User: The target is a site-specific integrase from Brevibacillus laterosporus: MSKQSIQDYTKVVGFHTPTVHKAILSILKERGGASKNTATSYQQHIEQFFGYTRRKKINELHSDDLIVTRQEVVEYRDYLVNLTDKFGKKRYTNSSINTKIYAMKSLYDFLPDYKYQVDSSVFKLIPLKAKDSKPIGFLNWNEMQQIIRKVKEQRKGWEKSIILTLAAQTAIRKDALFNLERAGVLLLNDVPIIKAYDKRGILDTKPIPIPIYNELMEFIKVHGERERVFTIRSQATLNNTIAKACEELQISKDRKITFHSFKKGSVDTTQKVFKDVKITQQHANHANPSTTLNIYTDSIHDYKMMPSFLLGQEIDLSKLEEMTKEEIINVIQGLDMGIKAEIARKINK
The starting minibinder is: SEEEKIKEEMEAYVKFVRENPDNLDKIEDEDARESLQAYAQLLLLIYEFYKASGGEIDDEDGEDAAFYGENVASGLEEYLGIPP

Structure prediction before any mutation:
């Protein structure tokens, strides 16, 4: 056995714990971030922490340096919170600071695999609240309705306002909306239905409320009952109109609101109202290669319960006045547990 | 390109979600947890179509995937301190 092989054998068979530096590098190599973070960024967060707490680079660390108290972690985070740039402005966002602390927790979660017995819970802090956690381009339901109203007031705004209303109501894909044909606007046993094909030929079928149907039919009639309902062919025209409406409503350009924001808002509102991912998936009408579970029925009762029929509408509960107490209790008992729990909380106020 | 960045970000978020399936379950706020779990599932749905189409994604599905991925990443960072 060569002299090099003897030394390599000792290291290979693990008679010696790897140095702290080697353990950290191995963890970075195996477990680097799964998202936008890189191994380089992860290493920089670790270097910054030990630079502050130990005044050492990671290649200078010994096992005793790894014994970190919760108080030291809190002091490090406070240091980051209070750090300012040369203009006196906050150096790091709260989200960036949370990321730096998480990087240390992640490291410490895996150090025991390399025989360094450490407690990662010292890094488990209540996260600093991020100021603006919502993605750019987000609209809530009320904001969508305000923008739609402003768009309707603009020159040639009636068509544009109807397109935005349908996007917010139905989450139908933009190409399917632009290509909506008059034949795709139906009234089936008192339930108005939109049927629209996207450019791949995939059909989206959505019921809509009667007031929206009536306005759409009036628009169609006034504009000569064209085969294609709308003249707009791309979102660029709508985006300019939306930007003007946002300016009038004092909605910042930094939010980057576009036509697509209306579908995003429809999907988000549906999830918040219905709290059912299957309903939300069907509303969003994303193609699914495993498609056997995504087909809506043609039942009129099923249509009246769909998000595209219910969003923004007052739900008529006047039939409760005609029901007996026992009938009402039986209906409530048939509801999902989450809904029954909410009813119970409101009753016991 | 912008499209290539969107595809790379989608793949990174999908990988992260699949490798760490319990992360969203740890969010204590029930409404946030349920919404972000739904967005993670919607992201995975778009990804399955993307894979079935041979790596093609139209602009609208790409924008939807970015929206869902950004919501999940923002939620993990806000509620649990987990970086995107």
């Amino acid at each position: 056995m060569s002299k090099q092989s003897i030394q390599d054998y000792t290291k290979v068979v693990g008679f010696h714990t790897p140095t702290v530096h080697k353990a950290i590098l191995s963890i970075l190599k195996e477990r680097g971030g799964a998202s936008k973070n890189t191994a380089t960024s992860y290493q920089q967060h670790i270097e910054q922490f030990f630079g502050y707490t130990r005044r050492k680079k990671i290649n200078e660390l010994h096992s005793d340096d790894l014994i970190v108290t919760r108080q030291e972690v809190v002091e490090y985070r406070d240091y980051l919170v209070n750090l300012t740039d040369k203009f006196g402005k906050k150096r790091y966002t709260n989200s960036s600071i949370n990321t730096k602390i998480y990087a240390m927790k992640s490291l410490y979660d895996f150090l025991p695999d390399y025989k360094y017995q450490v407690d990662s819970s010292v890094f488990k802090l209540i996260p600093l609240k991020a100021k603006d956690s919502k993605p750019i381009g987000f609209l809530n339901w009320n904001e969508m309705q305000q923008i739609i109203r402003k768009v309707k007031e603009q020159r040639k705004g009636w068509e544009k306002s109807i397109i935005l209303t349908l996007a917010a109501q139905t989450a139908i894909r933009k190409d399917a909306l632009f290509n909506l044909e008059r034949a795709g606007v139906l009234l089936l046993n008192d339930v108005p239905i939109i049927k629209a094909y996207d450019k791949r030929g995939i059909l989206d079928t959505k019921p809509i409320p009667i007031p929206i149907y009536n306005e759409l039919m009036e628009f169609i009639k006034v504009h000569g009952e064209r085969e294609r309902v709308f003249t707009i062919r791309s979102q660029a025209t709508l985006n300019n109109t939306i930007a003007k409406a946002c300016e009038e409503l004092q909605i910042s350009k930094d939010r980057k609101i576009t036509f697509h924001s209306f579908k995003k808002g429809s999907v988000d509102t549906t999830q918040k109202v219905f709290k059912d991912v299957k309903i939300t998936q069907q509303h969003a009408n994303h193609a699914n290669p495993s498609t056997t579970l995504n087909i809506y029925t043609d039942s009129i009762h099923d249509y009246k319960m769909m998000p595209s029929f219910l969003l923004g509408q007052e739900i008529d509960l006047s039939k409760l006045e005609e029901m007996t107490k026992e009938e009402i209790i039986n209906v409530i008992q048939g509801l999902d547990m989450g809904i029954k729990a909410e009813i119970a909380r409101k009753i016991n106020k | 390109s912008e499209e290539e960045k969107i595809k790379e970000e989608m793949e990174a978020y999908v990988k992260f979600v699949r490798e760490n399936p319990d992360n969203l379950d740890k969010i204590e706020d029930e409404d946030a947890r349920e919404s972000l779990q739904a967005y993670a599932q919607l992201l995975l749905l778009i990804y399955e179509f993307y894979k079935a189409s041979g790596g093609e994604i139209d602009d609208e599905d790409g924008e939807d995937a970015a929206f869902y991925g950004e919501n999940v990443a923002s939620g993990l960072e806000e509620y649990l301190g987990i970086p995107p």
Where does it sit?

Reply: Nothing here is measured in a lab; the structures and the verdict on each substitution are computed predictions. Binder helix 3 lies along target Q271, V277 and Q281. Acidic side chains around the start of helix 4 meet target R173, K174 and K263, and the tail rests on target Y102.

User: Call the best binder so far the parent sequence. Is F49Y with E63F and D64T predicted to improve on it?

Reply: No, a step backward. In the parent sequence, F49 contacts target A287 and P289, E63 contacts target H260, and D64 bonds to target H260 and K263. The variant cannot be placed reliably. Removing two acids beside a basic patch may hurt, but no substitution is isolated.

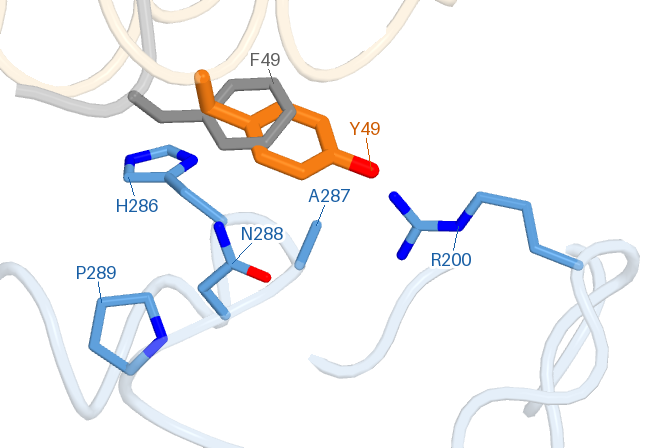
F49Y near target A287 and P289, with the old side chain gray, the new orange and target residues blue. The close-ups each come from a single predicted structure, whose polar contacts are dashed; only those that persist from model to model count as bonds in the text.

User: Is the D31E, F67W variant a weaker or stronger partner?

Reply: Stronger, the prediction says, and it becomes the parent sequence. Binder position 31 exchanges a salt bridge to target K275 for a glancing contact with K272. Binder F67 lies against target F138 and K264, the larger tryptophan only against K264. These contacts leave the gain unexplained.

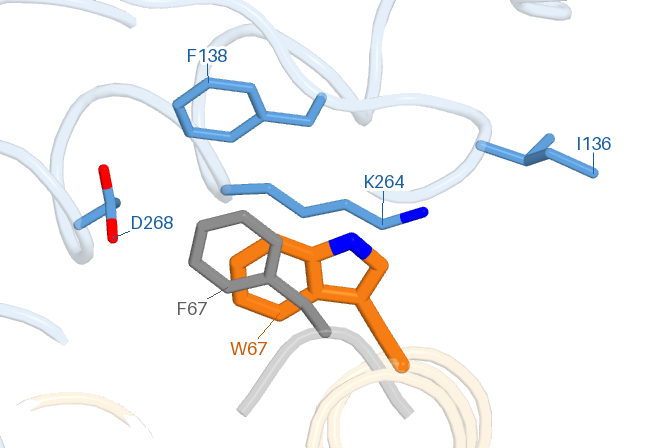
F67W beside target F138 and K264.

User: Up, down or flat: predicted binding after A38L, Q41F and E78S?

Reply: Up, so all three are kept. Binder A38 reaches only target Q271, whereas leucine adds V267 and T280. Binder position 41 stays on target V277, and 78 remains peripheral. The pose shifts, and binder S35 gains hydrogen bonds to target D268 and K272. Fuller hydrophobic packing along helix 3 may contribute.

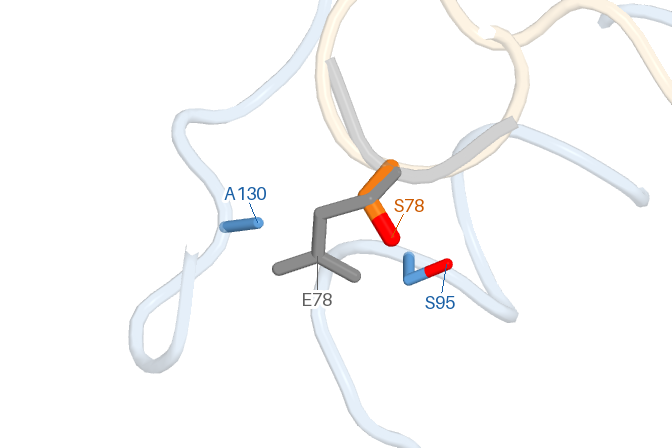
E78S near target S95 and A130, with the old binder overlaid on the new pose.

User: How does E60D with E70D stack up against the parent sequence?

Reply: Far behind in predicted binding. Both helix 4 acids shorten by one carbon. Binder position 60 trades its salt bridge with target K263 for one with K174, and 70 loses a faint contact with target I136. Reach may matter as well as charge.

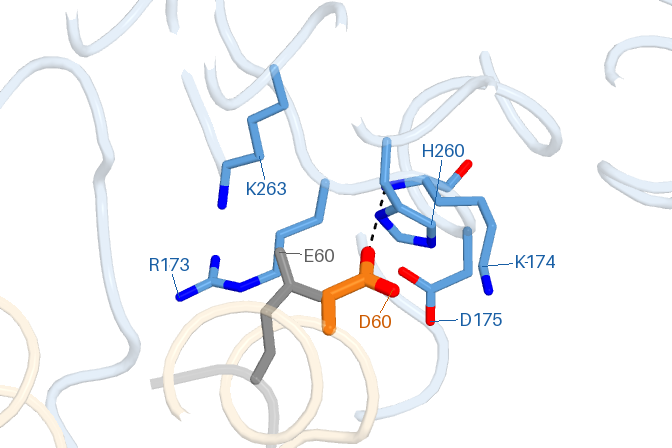
E60D among target R173, K174 and K263.

User: Is E9T expected to be an improvement?

Reply: No, roughly equal, so it is not kept. Neither side chain at this helix 1 position makes a lasting target contact, which probably explains the indifference.

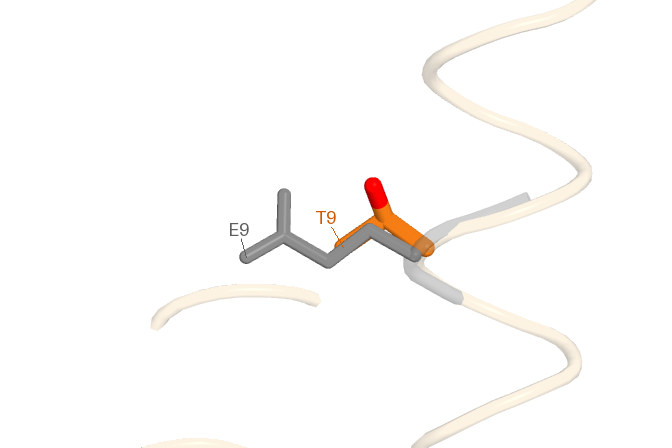
E9T, with no target residue close enough to draw.

User: Do L45P and F49A make a weaker or stronger partner?

Reply: Weaker, as modelled. Binder L45 rests on target Q281, which proline only grazes, while position 49 keeps target A287 but loses N288. Proline may distort helix 3, and alanine offers less surface.

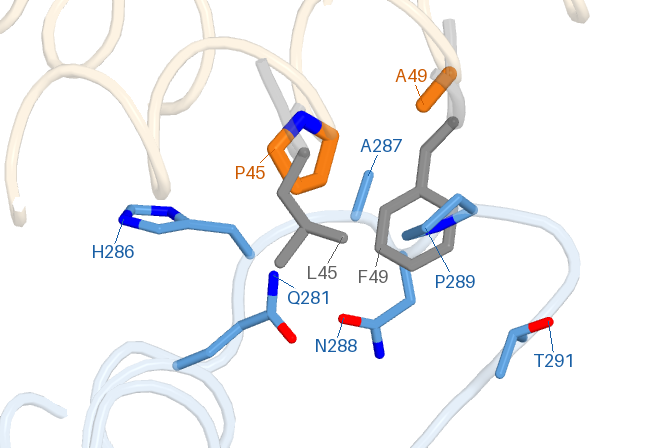
L45P and F49A near target Q281, A287 and N288.

User: Up, down or flat after E60D and P83W?

Reply: Predicted binding is sharply down. In the tail, tryptophan keeps target Y42 and exchanges Y102 for R31, T38 and S106. Binder D60 again misses target K263. Both E60D variants fare badly, which casts suspicion on the shorter acid without isolating it.

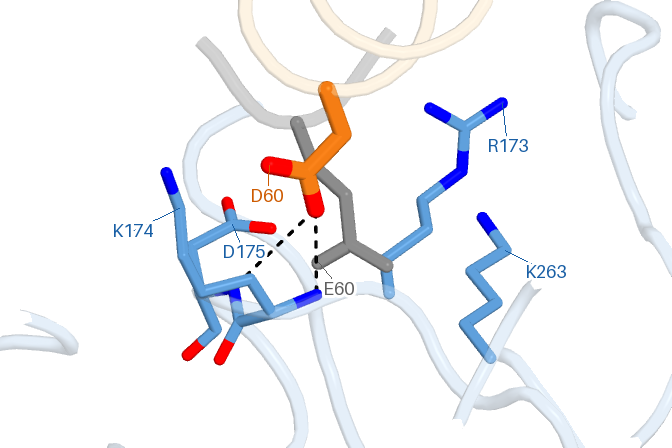
E60D beside target K174, D175 and K263.

User: How does Y68D compare on binding?

Reply: Ahead in the prediction, and it is carried forward. On helix 4, tyrosine leans on target K264 and hydrogen-bonds to H286. Aspartate instead forms a salt bridge with target K264, suggesting that this basic spot prefers an opposite charge to an aromatic ring.

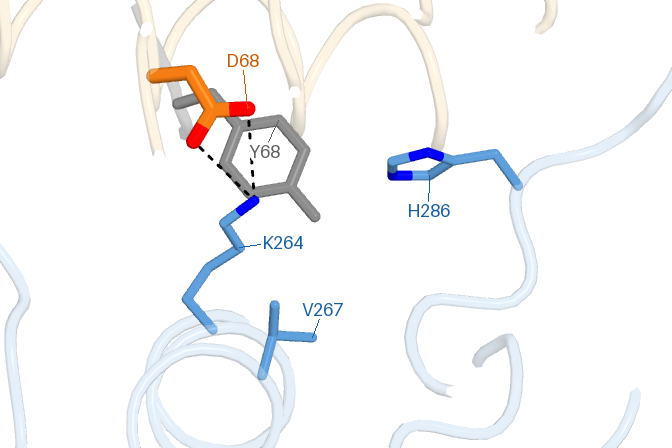
Y68D near target K264 and H286.

User: Is L45P alone predicted to improve on that?

Reply: No, a large step backward. Leucine's contact with target Q281 gives way to a complex with no dependable arrangement. Proline cannot donate a backbone hydrogen bond, so it plausibly disrupts helix 3.

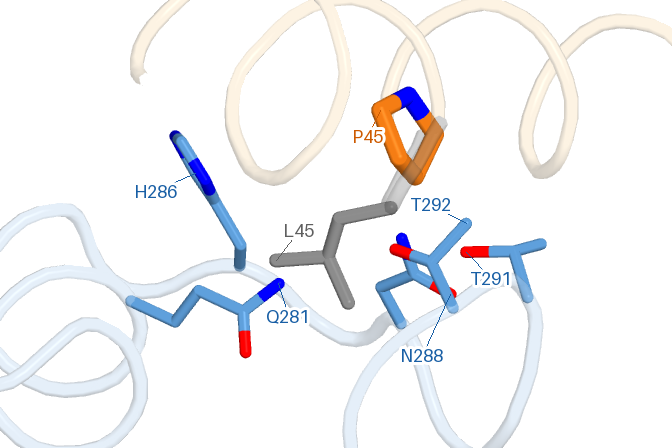
L45P near target Q281 and H286.

User: Is D64L a weaker or stronger partner?

Reply: Much weaker, by prediction. Binder D64, on helix 4, hydrogen-bonds to target H260 and pairs with K263 and K264. Leucine can do neither, which may be why the variant's placement becomes uncertain.

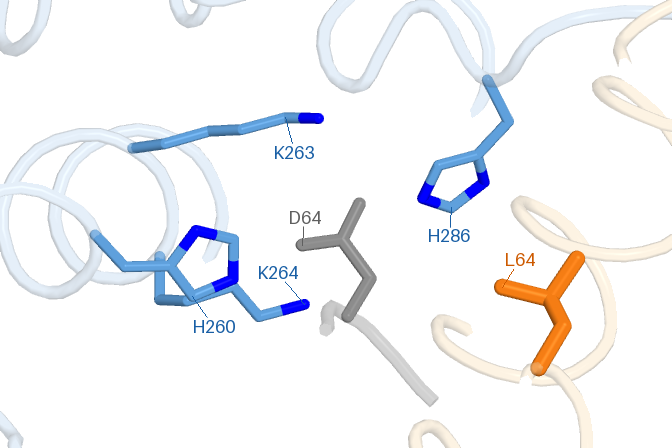
D64L overlaid on the earlier pose, beside target H260, K263 and K264.

User: Up, down or flat after E77A?

Reply: Predicted binding is flat, and the parent sequence stays. Binder E77, late in helix 4, lies against target Y102, which alanine only brushes. That contact seems dispensable.

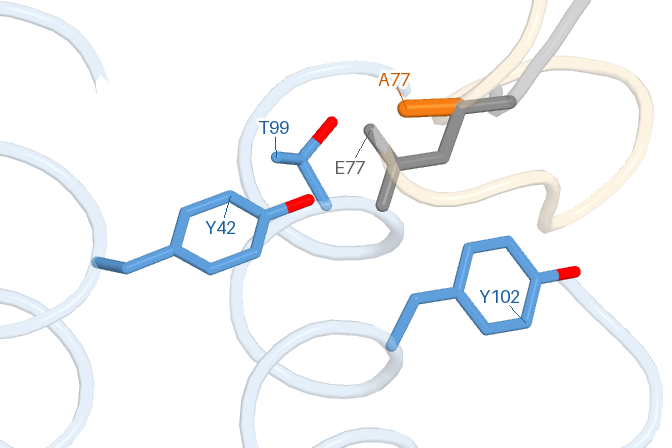
E77A near target T99 and Y102.

User: How does F49D with S78I stack up?

Reply: Ahead on computed binding, and both are kept. Binder position 49 leaves target P289 to contact N288 and hydrogen-bond to T291. Binder position 78 gives up hydrogen bonds to target S95, N98 and T99, and isoleucine settles against the S133, K134 and P135 loop. The pose shifts, bringing binder L36 onto target P135 too. Either the new polar pairing or the loop packing could be responsible.

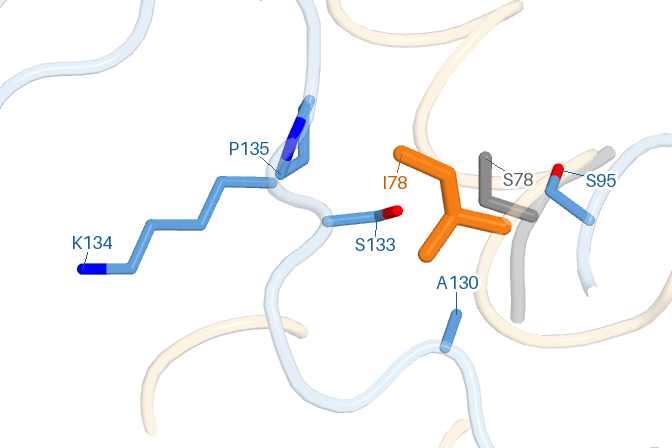
S78I near target S133, K134 and P135, with the old binder overlaid on the new pose.

User: Is S35E with W67F and E70D a predicted improvement?

Reply: No, a major setback. In the parent sequence, S35 hydrogen-bonds to target D268 and K272; W67 nestles among target G137, F138, H260, S261 and K264; and E70 pairs with target K256. The variant has no trustworthy pose. Repulsion from target D268, a smaller ring or a shorter acid could each contribute.

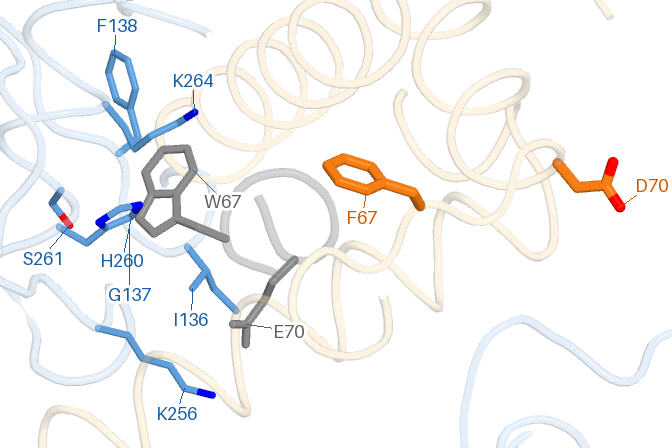
W67F and E70D overlaid on the earlier pose, near target F138, K256 and K264.

User: Is E60Q weaker or stronger?

Reply: It is predicted to be far weaker. Glutamine keeps the hydrogen bond to target K174's backbone and adds one to D175, but loses the K263 salt bridge. Together with the E60D variants, this suggests that binder position 60 needs both length and charge.

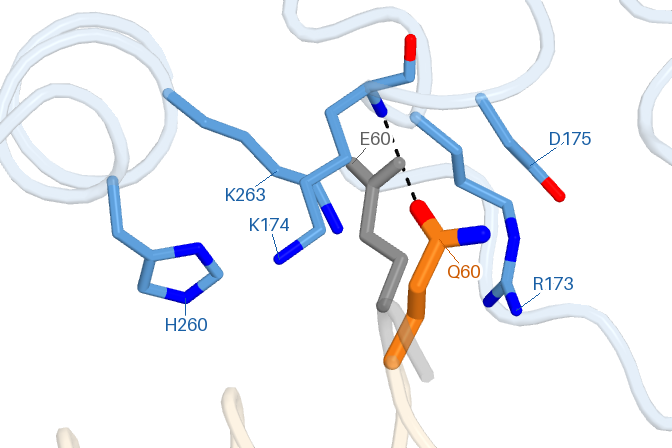
E60Q among target K174, D175 and K263.

User: Up, down or flat after F16Y, W67F and E70D?

Reply: Far down, in modelled binding. Binder F16, on helix 1, touches target A34, while W67 and E70 hold the contacts described earlier. The variant's placement is too uncertain to read. W67F and E70D recur in a poor result, but their effects remain entangled.

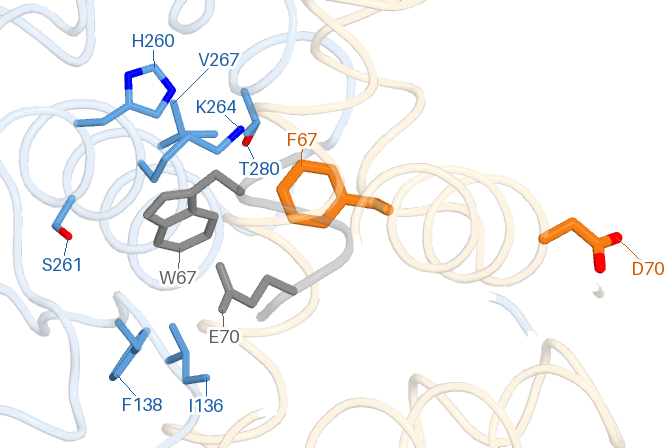
W67F and E70D overlaid on the earlier pose, near target I136, F138 and H260.

User: How does E70Y compare with the parent sequence?

Reply: Far behind, computationally. Tyrosine preserves the contact with target I136 but replaces the K256 salt bridge with a hydrogen bond. Binder L38 and Y39 also lose contacts. A neutral hydroxyl seems a poor substitute for the charge.

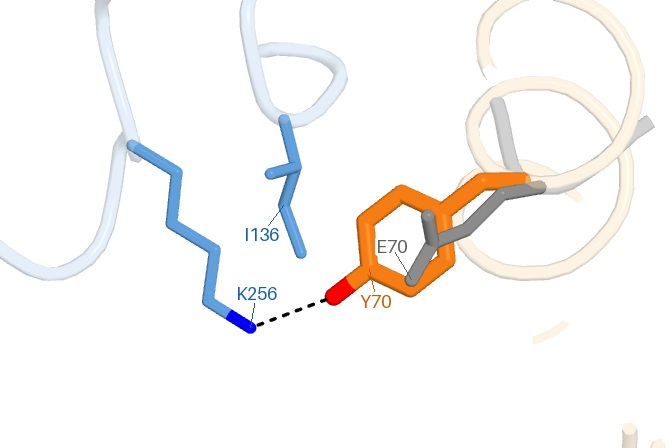
E70Y beside target I136 and K256.

User: Is E48Q predicted to be an improvement?

Reply: No, a large step backward. Binder E48, on helix 3, only skims target T291, yet its neutral counterpart leaves no reliable pose. The contacts do not explain this.

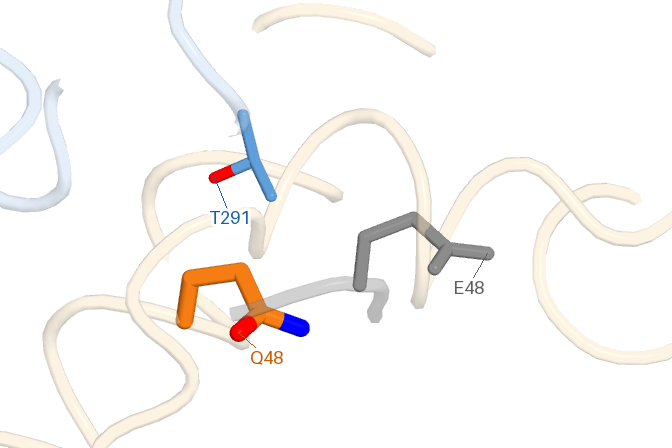
E48Q overlaid on the earlier pose, near target T291.

User: Which design is best overall?

Reply: The one carrying D31E, A38L, Q41F, F49D, F67W, Y68D and E78I. It is predicted to be far better than the start, with a confidently modelled interface: SEEEKIKEEMEAYVKFVRENPDNLDKIEDEEARESLQLYAFLLLLIYEDYKASGGEIDDEDGEDAAWDGENVASGLEIYLGIPP

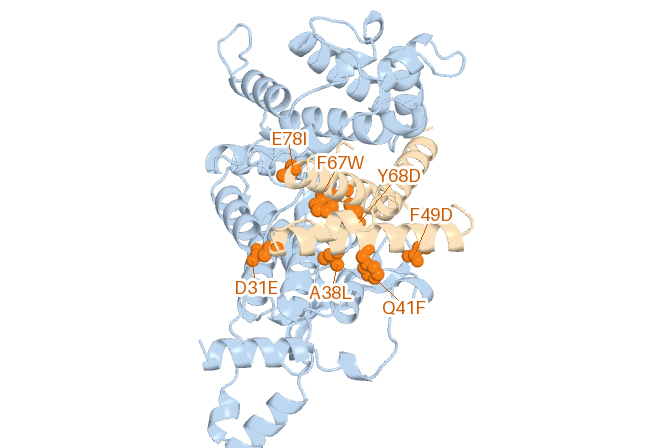
The final complex, with the target pale blue, the binder pale orange and changed side chains as orange spheres.

User: What does this target want from a binder?

Reply: The predictions favor an acidic helix 4 facing the target's lysines: binder E60 reaching target K263, binder D64 and D68 pairing with target K264, and binder E70 meeting target K256. Single substitutions support each of these acids.

They also favor hydrophobic packing from binder L38, F41, W67 and I78, with a polar D49 near target T291, although these arrive in combinations. Binder S35 supplies hydrogen bonds and L45 covers target Q281, while binder positions 9 and 77 tolerate the substitutions tried.

The predictions argue against neutralizing binder E48, E60, D64 or E70, against proline at position 45 and, less certainly, against shortening E60 or E70 or shrinking W67.